Q: What surface does this nanobody cover on its target, an aminoglycoside phosphotransferase from Actinomycetes? Here are the sequences.

Target: MTIPDTWSRAVWRREAAPAIPSVQVTGGHMTSDGTRHHADYVGDSLWVVDYLPGRQLTREQATAAMRIAVAPERLEVDRWASLLGLTAAEARGFAELPVSA

Starting nanobody: DVQLVESGGGSVQAGGSLRLSCAASGRTSSIANVAWFRQAPGKEREFVVAIRVSDGGTSYADSVKGRFTISVDNAKDTVYLQMNSLKPEDTAVYYCAAMLSVITSDGQNLYWGLGTQVTVSS

Predicted structure:
Amino acid sequence: MTIPDTWSRAVWRREAAPAIPSVQVTGGHMTSDGTRHHADYVGDSLWVVDYLPGRQLTREQATAAMRIAVAPERLEVDRWASLLGLTAAEARGFAELPVSA
Amino acid sequence: DVQLVESGGGSVQAGGSLRLSCAASGRTSSIANVAWFRQAPGKEREFVVAIRVSDGGTSYADSVKGRFTISVDNAKDTVYLQMNSLKPEDTAVYYCAAMLSVITSDGQNLYWGLGTQVTVSS
Repeated sequence: MTIPDTWSRAVWRREAAPAIPSVQVTGGHMTSDGTRHHADYVGDSLWVVDYLPGRQLTREQATAAMRIAVAPERLEVDRWASLLGLTAAEARGFAELPVSA
Repeated sequence: DVQLVESGGGSVQAGGSLRLSCAASGRTSSIANVAWFRQAPGKEREFVVAIRVSDGGTSYADSVKGRFTISVDNAKDTVYLQMNSLKPEDTAVYYCAAMLSVITSDGQNLYWGLGTQVTVSS
């Protein structure tokens, strides 16, 4: 079957939007199945994500950092990165570091 | 509270090599991660490579894997980027960035150098 002049517009419309990556919070720990990165609650409503050392984050910011760490390449992460004060490239770059032993 | 100075940039022909240096000064004992980013004219800045100082863990962008190598000389507080098999597409200003393990009094934990130009001719 040949798709004429409209096929380029139809192709990307049929691609399902990537699901928002899930993050689990249990006992002051944030994890996600798609990454070994994690965040830990440090009191006063603040969290620390392992790939952003020295940053005390709100829960929303820590959740964003975890979602970036597990996000597939095609998912745009600019809004989550901006919550961290980073560009998408910066946040993804640091999230690519392996978890330390 | 951390200063980063890149050096080693220049012009080379395709297939050539350059070694960039990122010398850190100030509160260097607090540096946890060091990364190189690059920005070509008219493009957004892109990630090249990062290293965690404590254990040497690294991650490379796909476009440079096998050609670029990051290393650290802790005695000199300097990070190196060895760039081999250079291509015209590698032409950019290269920036060193350091992420600290603490937030300074300015609320900063990410510091940037001013950049060094790399130009690769075909």

A: It covers a helix near the target's C-terminus, the tail that follows, and a neighbouring loop. The helix carries E90, G93, F94 and E96, the tail begins at L97, and the loop runs from D50 to R55. Numbering is sequential along each chain, with no antibody scheme. Nothing here is measured: every structure is computed, and every effect is judged from the predicted interface.

Q: What does R52I do in the binder's CDR2?

A: It is predicted to impair binding. Arginine hydrogen-bonds to the backbone of target P98 and lies against S100. Isoleucine touches P98 but cannot form that bond, which may explain the loss. Binder N33 and A35 also lose contact with target F94. R52 stays.

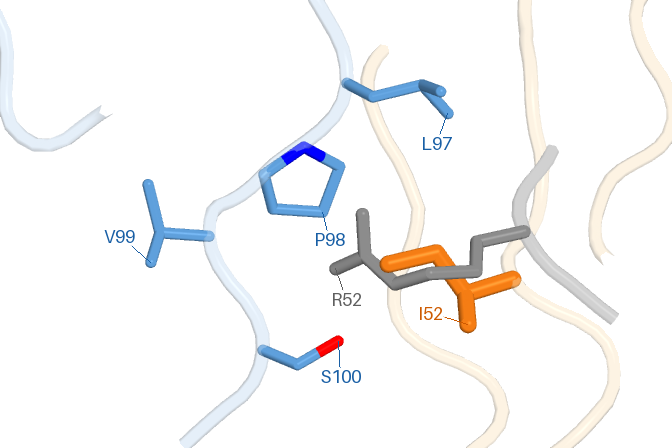
R52I beside target L97, P98, V99 and S100, with the old side chain gray, the new one orange and target residues blue. These views use one predicted model apiece and draw its polar contacts as dashes; the text follows the consensus of the predictions, so the two can differ.

Q: And S59T, in the same loop?

A: Predicted binding is stronger. Serine touches target E96 and hydrogen-bonds to its backbone. Threonine lacks that bond in this model but reaches both E96 and L97. Its extra methyl group plausibly suits the leucine, and the gain comes despite a lost salt bridge between binder R45 and target E90. S59T is carried forward.

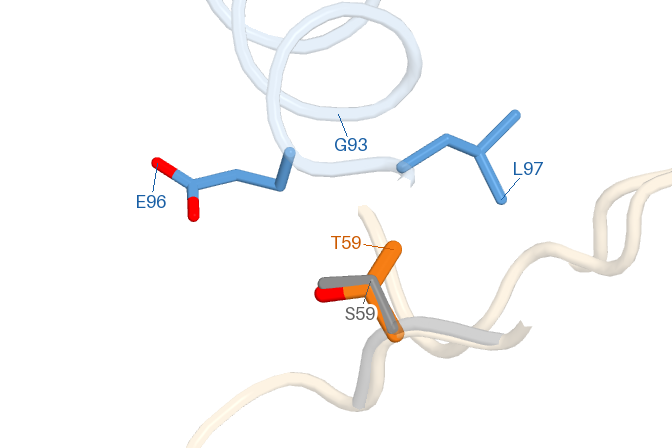
S59T with target G93, E96 and L97.

Q: What happens with G57W, also in CDR2?

A: Predicted affinity is much lower than for the best design so far. Glycine only grazes target L97 and P98. The variant cannot be placed reliably, so crowding by tryptophan is just a possibility. G57 remains.

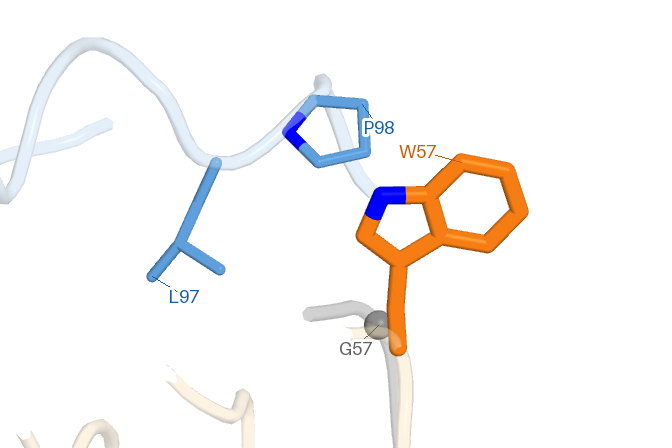
G57W near target L97 and P98.

Q: How about T58S/S101G, in CDR2 and CDR3?

A: The pair is expected to enhance affinity, and both substitutions are kept. Before and after, binder position 58 skims target L97 and P98, while binder position 101 skims target P53 and G54. Framework F37 gains contact with target A89, but the local contacts offer no explanation, and neither substitution can be credited alone.

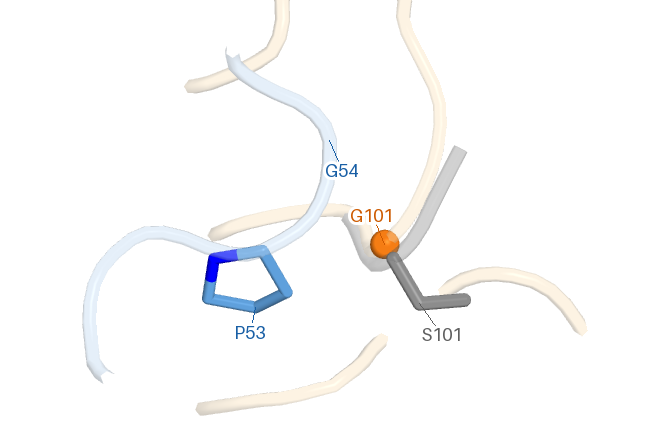
S101G next to target P53 and G54.

Q: What comes of N33Q/I51A/G56R, across CDR1 and CDR2?

A: Predicted binding is improved. Binder N33 rests against target F94 and L97. The longer glutamine keeps those contacts, reaches target P53 and hydrogen-bonds to the backbone of Y51. Binder A50 also meets target F94. Binder position 51 still only brushes target L97, and 56 has no stable contact either way. Glutamine's reach is a plausible cause, though the substitutions come together. All three join the best design so far.

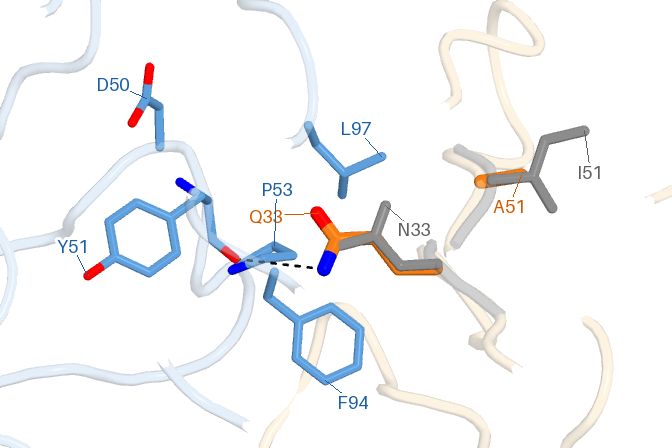
N33Q/I51A with target Y51, P53, F94 and L97.

Q: What about N109Q in CDR3?

A: It is expected to reduce affinity. Glutamine retains asparagine's bond to the target P53 backbone and its contact with R55, even adding a hydrogen bond to R55. However, binder M99 loses contact with target P53, which may cost more than the new bond provides. N109 stays.

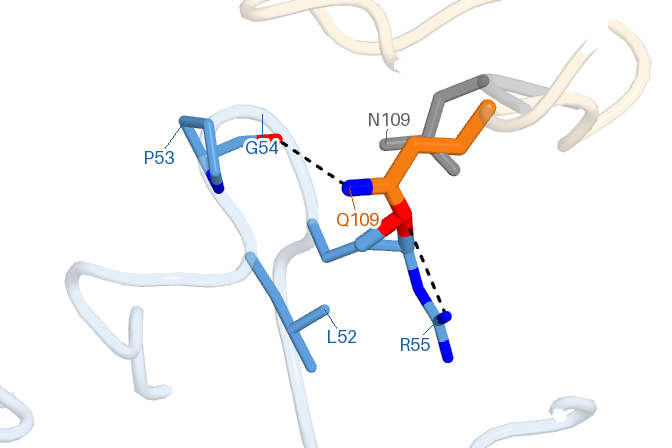
N109Q beside target L52, P53, G54 and R55.

Q: How does R52H/L100I/L110Y fare, spanning CDR2 and CDR3?

A: Predicted binding is far weaker, and the variant is dropped. In the best design so far, binder R52 hydrogen-bonds to target S100 and the P98 backbone, L110 leans on target F94, and L100 hardly reaches the target loop. Histidine may be too short or tyrosine too bulky, but there is no dependable model of the complex to tell.

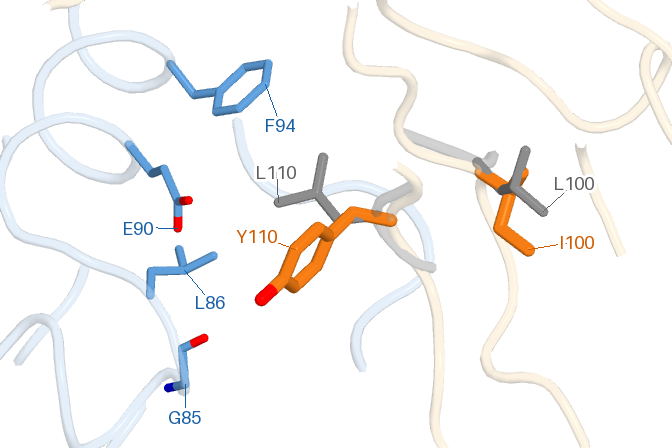
L100I/L110Y overlaid on the earlier design's pose, with target L86, E90 and F94.

Q: And S58T/M99W/V102Y, in those same loops?

A: This is predicted to impair binding severely, so none is kept. Binder S58 and V102 are peripheral, whereas M99 nestles against target L52, P53 and F94. A rigid tryptophan might not fit where flexible methionine does, though the variant's placement is too uncertain to show it.

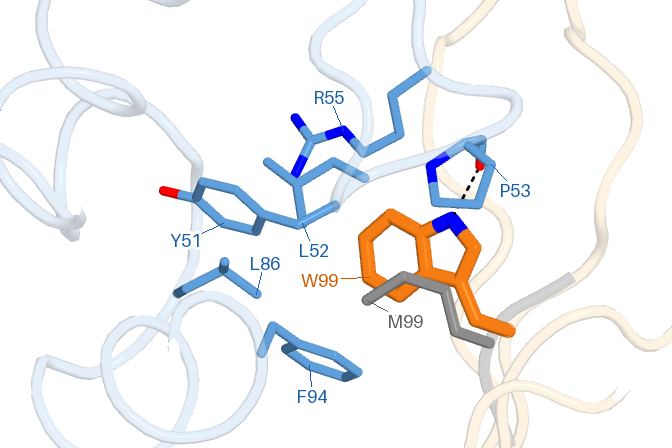
M99W among target L52, P53, L86 and F94.

Q: What does Q33N/V34A/Q108N do in CDR1 and CDR3?

A: Predicted affinity is much lower. Asparagine at binder position 33 keeps the bond to target Y51 and contacts with P53 and F94, but loses L97. Binder F37 parts from target A89, while N109 gains a bond to the target G54 backbone. Binder positions 34 and 108 make no lasting contact, so the shorter side chain at 33 is the likeliest cause, although indirect effects are possible. The variant is set aside.

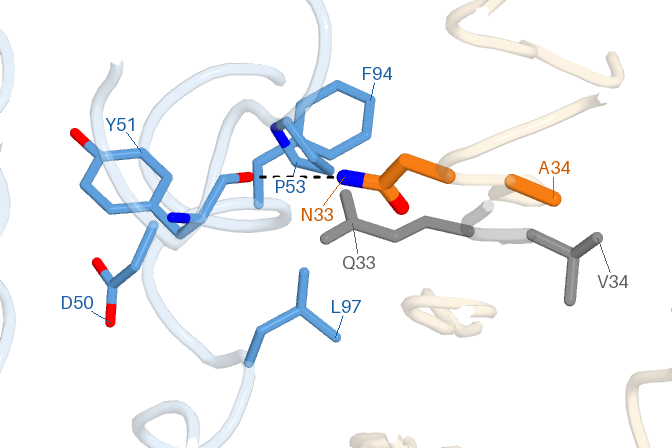
Q33N/V34A with target Y51, P53, F94 and L97.

Q: What about Q33M/S58L, in CDR1 and CDR2?

A: Predicted binding is sharply reduced, and neither is retained. Methionine still touches target P53, F94 and L97 but loses the bond to Y51, suggesting that length without an amide is insufficient. Binder position 58 remains marginal. Binder A35 and A50 also lose target F94, and F37 loses target A89.

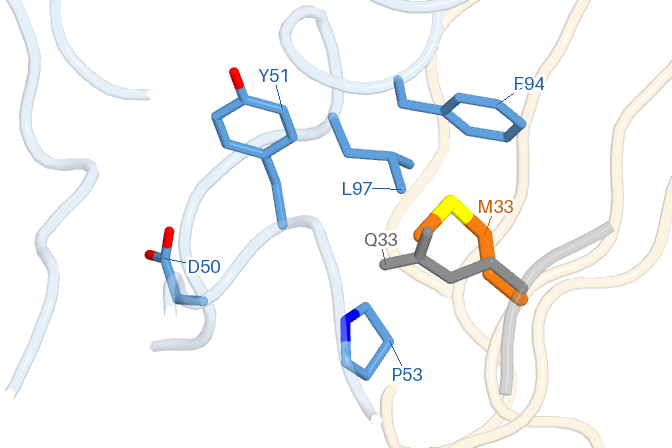
Q33M beside target Y51, P53, F94 and L97.

Q: How does A32W in CDR1 turn out?

A: Predicted binding is weaker. Alanine and tryptophan both contact target P53, so the large ring finds no new partner. The contacts do not explain the decline. A32 stays.

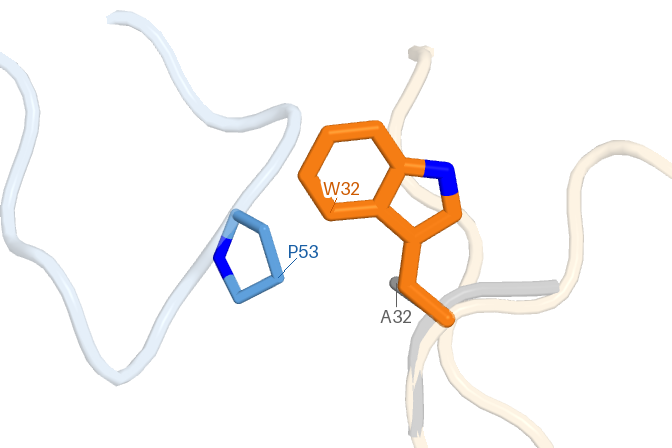
A32W next to target P53.

Q: And R52K/S58D/L110V, in CDR2 and CDR3?

A: It is expected to reduce affinity greatly, and is discarded. No trustworthy binding arrangement emerges. Lysine keeps the charge but may not reproduce arginine's bonds to target P98 and S100, and valine may fall short of target F94. Aspartate also brings a charge near nonpolar target L97. These possibilities cannot be separated.

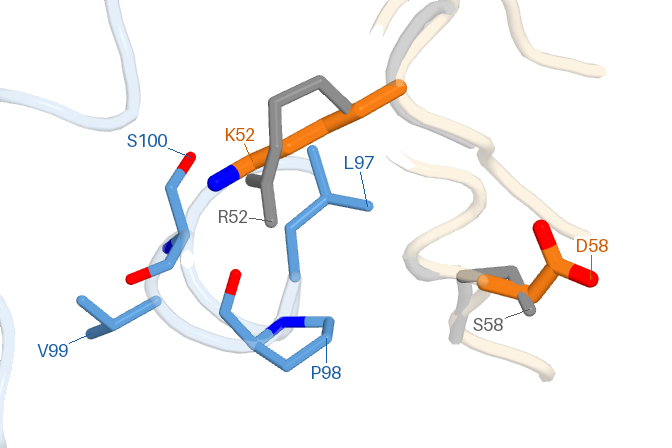
R52K/S58D overlaid on the earlier design's pose, with target L97, P98 and S100.

Q: What does I103W do in CDR3?

A: Predicted binding is essentially unchanged. Isoleucine lightly touches target G54 and R55. Tryptophan forms a backbone-to-backbone hydrogen bond with G54, while binder T59 loses the bond to the target E96 backbone that it makes in the best design so far. The two may offset each other. I103 stays.

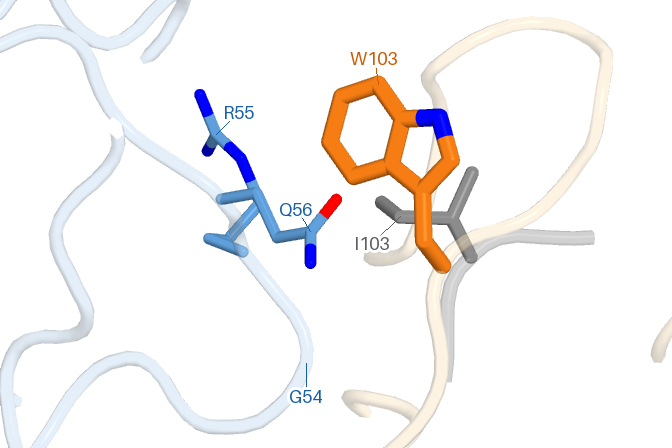
I103W near target G54, R55 and Q56.

Q: How about Q33N/M99L/I103P, in CDR1 and CDR3?

A: Predicted affinity is far lower. Binder N33 holds only target L97, giving up Y51, P53 and F94. Leucine keeps methionine's partners, and proline settles against target G54. Binder F37 and A50 lose helix contacts, and T59 loses its hydrogen bond. Shortening binder position 33 again looks costly, though it is not isolated. None carries forward.

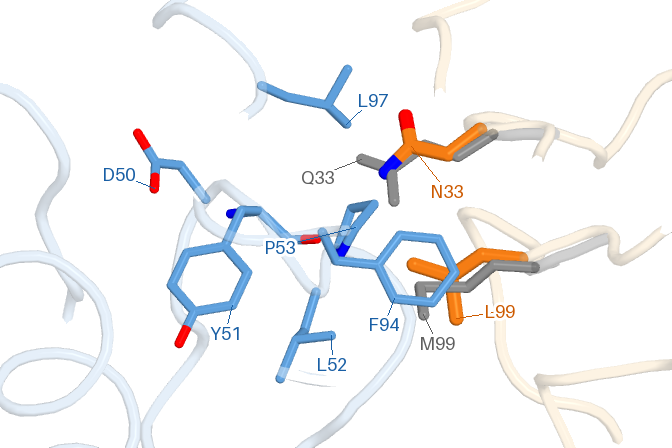
Q33N/M99L with target Y51, L52, P53, F94 and L97.

Q: What follows from A35T/G57L/L100M, one in each CDR?

A: The set is predicted to impair binding strongly and is not kept. Threonine still meets target F94, leucine now presses on target P98, and binder position 100 stays peripheral. Other contacts with the helix appear, but binder Q33 and A50 lose target F94, and F37 loses target A89. Added bulk may shift how the binder sits.

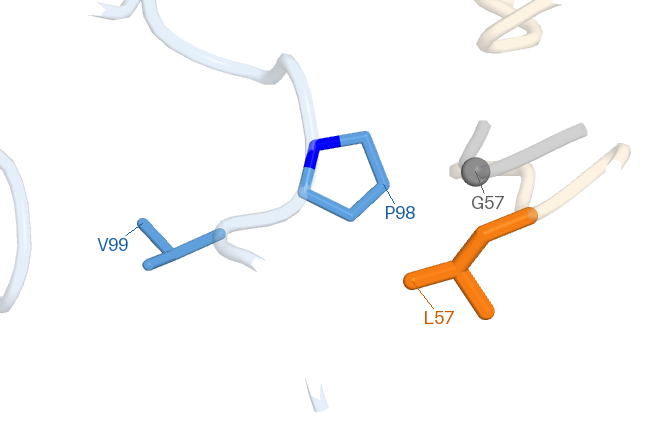
G57L beside target P98 and V99.

Q: And T59S/M99L, in CDR2 and CDR3?

A: Predicted binding is much weaker. Serine keeps the bond to target E96 but loses L97, and binder A50 loses target F94. Leucine still contacts target L52, P53 and F94. This fits threonine's earlier advantage, although leucine's branched shape may contribute. Binder T59 and M99 remain.

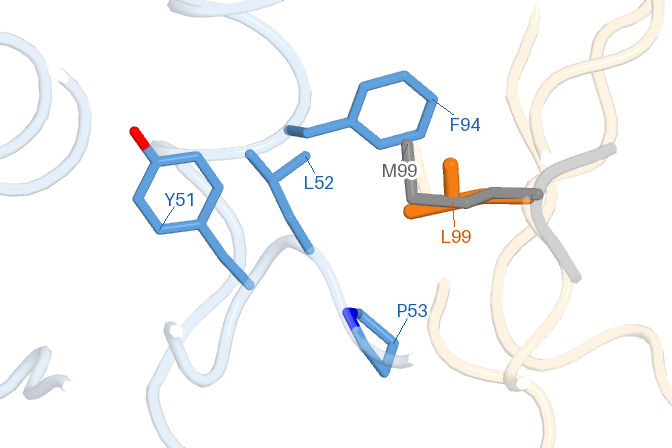
M99L among target Y51, L52, P53 and F94.

Q: What does T59I do by itself?

A: Predicted binding is reduced. Isoleucine contacts target E96 and L97 but has no hydroxyl to bond with the E96 backbone. Binder M99 and N109 also lose their interactions with target P53, though N109 gains contact with target G54. Threonine seems to balance polarity and size better, and it stays.

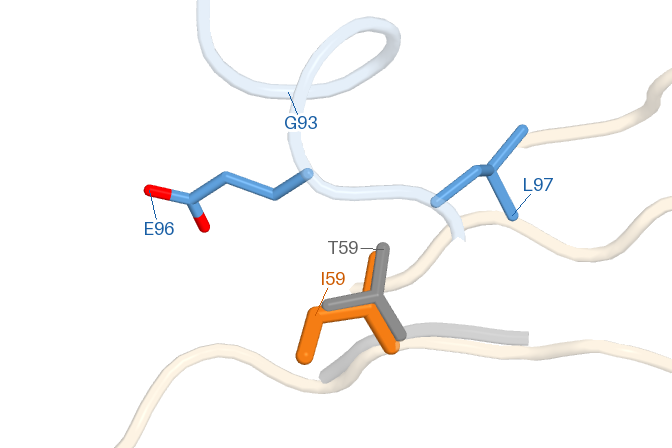
T59I with target G93, E96 and L97.

Q: Which design is best overall?

A: The one carrying N33Q/I51A/G56R/T58S/S59T/S101G. Its predicted binding is far stronger than the starting nanobody's, and its interface is modelled with confidence.

Final nanobody: DVQLVESGGGSVQAGGSLRLSCAASGRTSSIAQVAWFRQAPGKEREFVVAARVSDRGSTYADSVKGRFTISVDNAKDTVYLQMNSLKPEDTAVYYCAAMLGVITSDGQNLYWGLGTQVTVSS

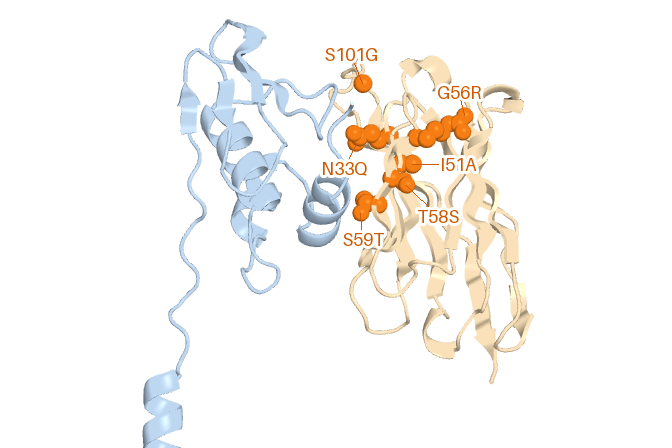
The final complex, with the target pale blue, the binder pale orange and side chains that differ from the start as orange spheres.

Q: What does this target want from a binder?

A: The predictions favor close nonpolar cover of target P53, F94 and L97, bordered by hydrogen bonds to the target's backbone. On the binder, A35, A50, M99 and L110 surround target F94, while framework F37, F47 and W112 line the helix.

They also favor glutamine at binder position 33, long and polar enough to link target Y51 with L97. Arginine at binder 52 bonds to the tail, threonine at 59 offers a hydroxyl to target E96 and a methyl to L97, and asparagine at binder 109 holds the target P53 backbone.

They disfavor replacing those polar side chains with purely hydrophobic ones, lengthening binder 109, or placing tryptophan at 32 or 57. Variants that shorten binder 33 or alter M99 or L110 also have much lower predicted affinity, though each carries other substitutions too.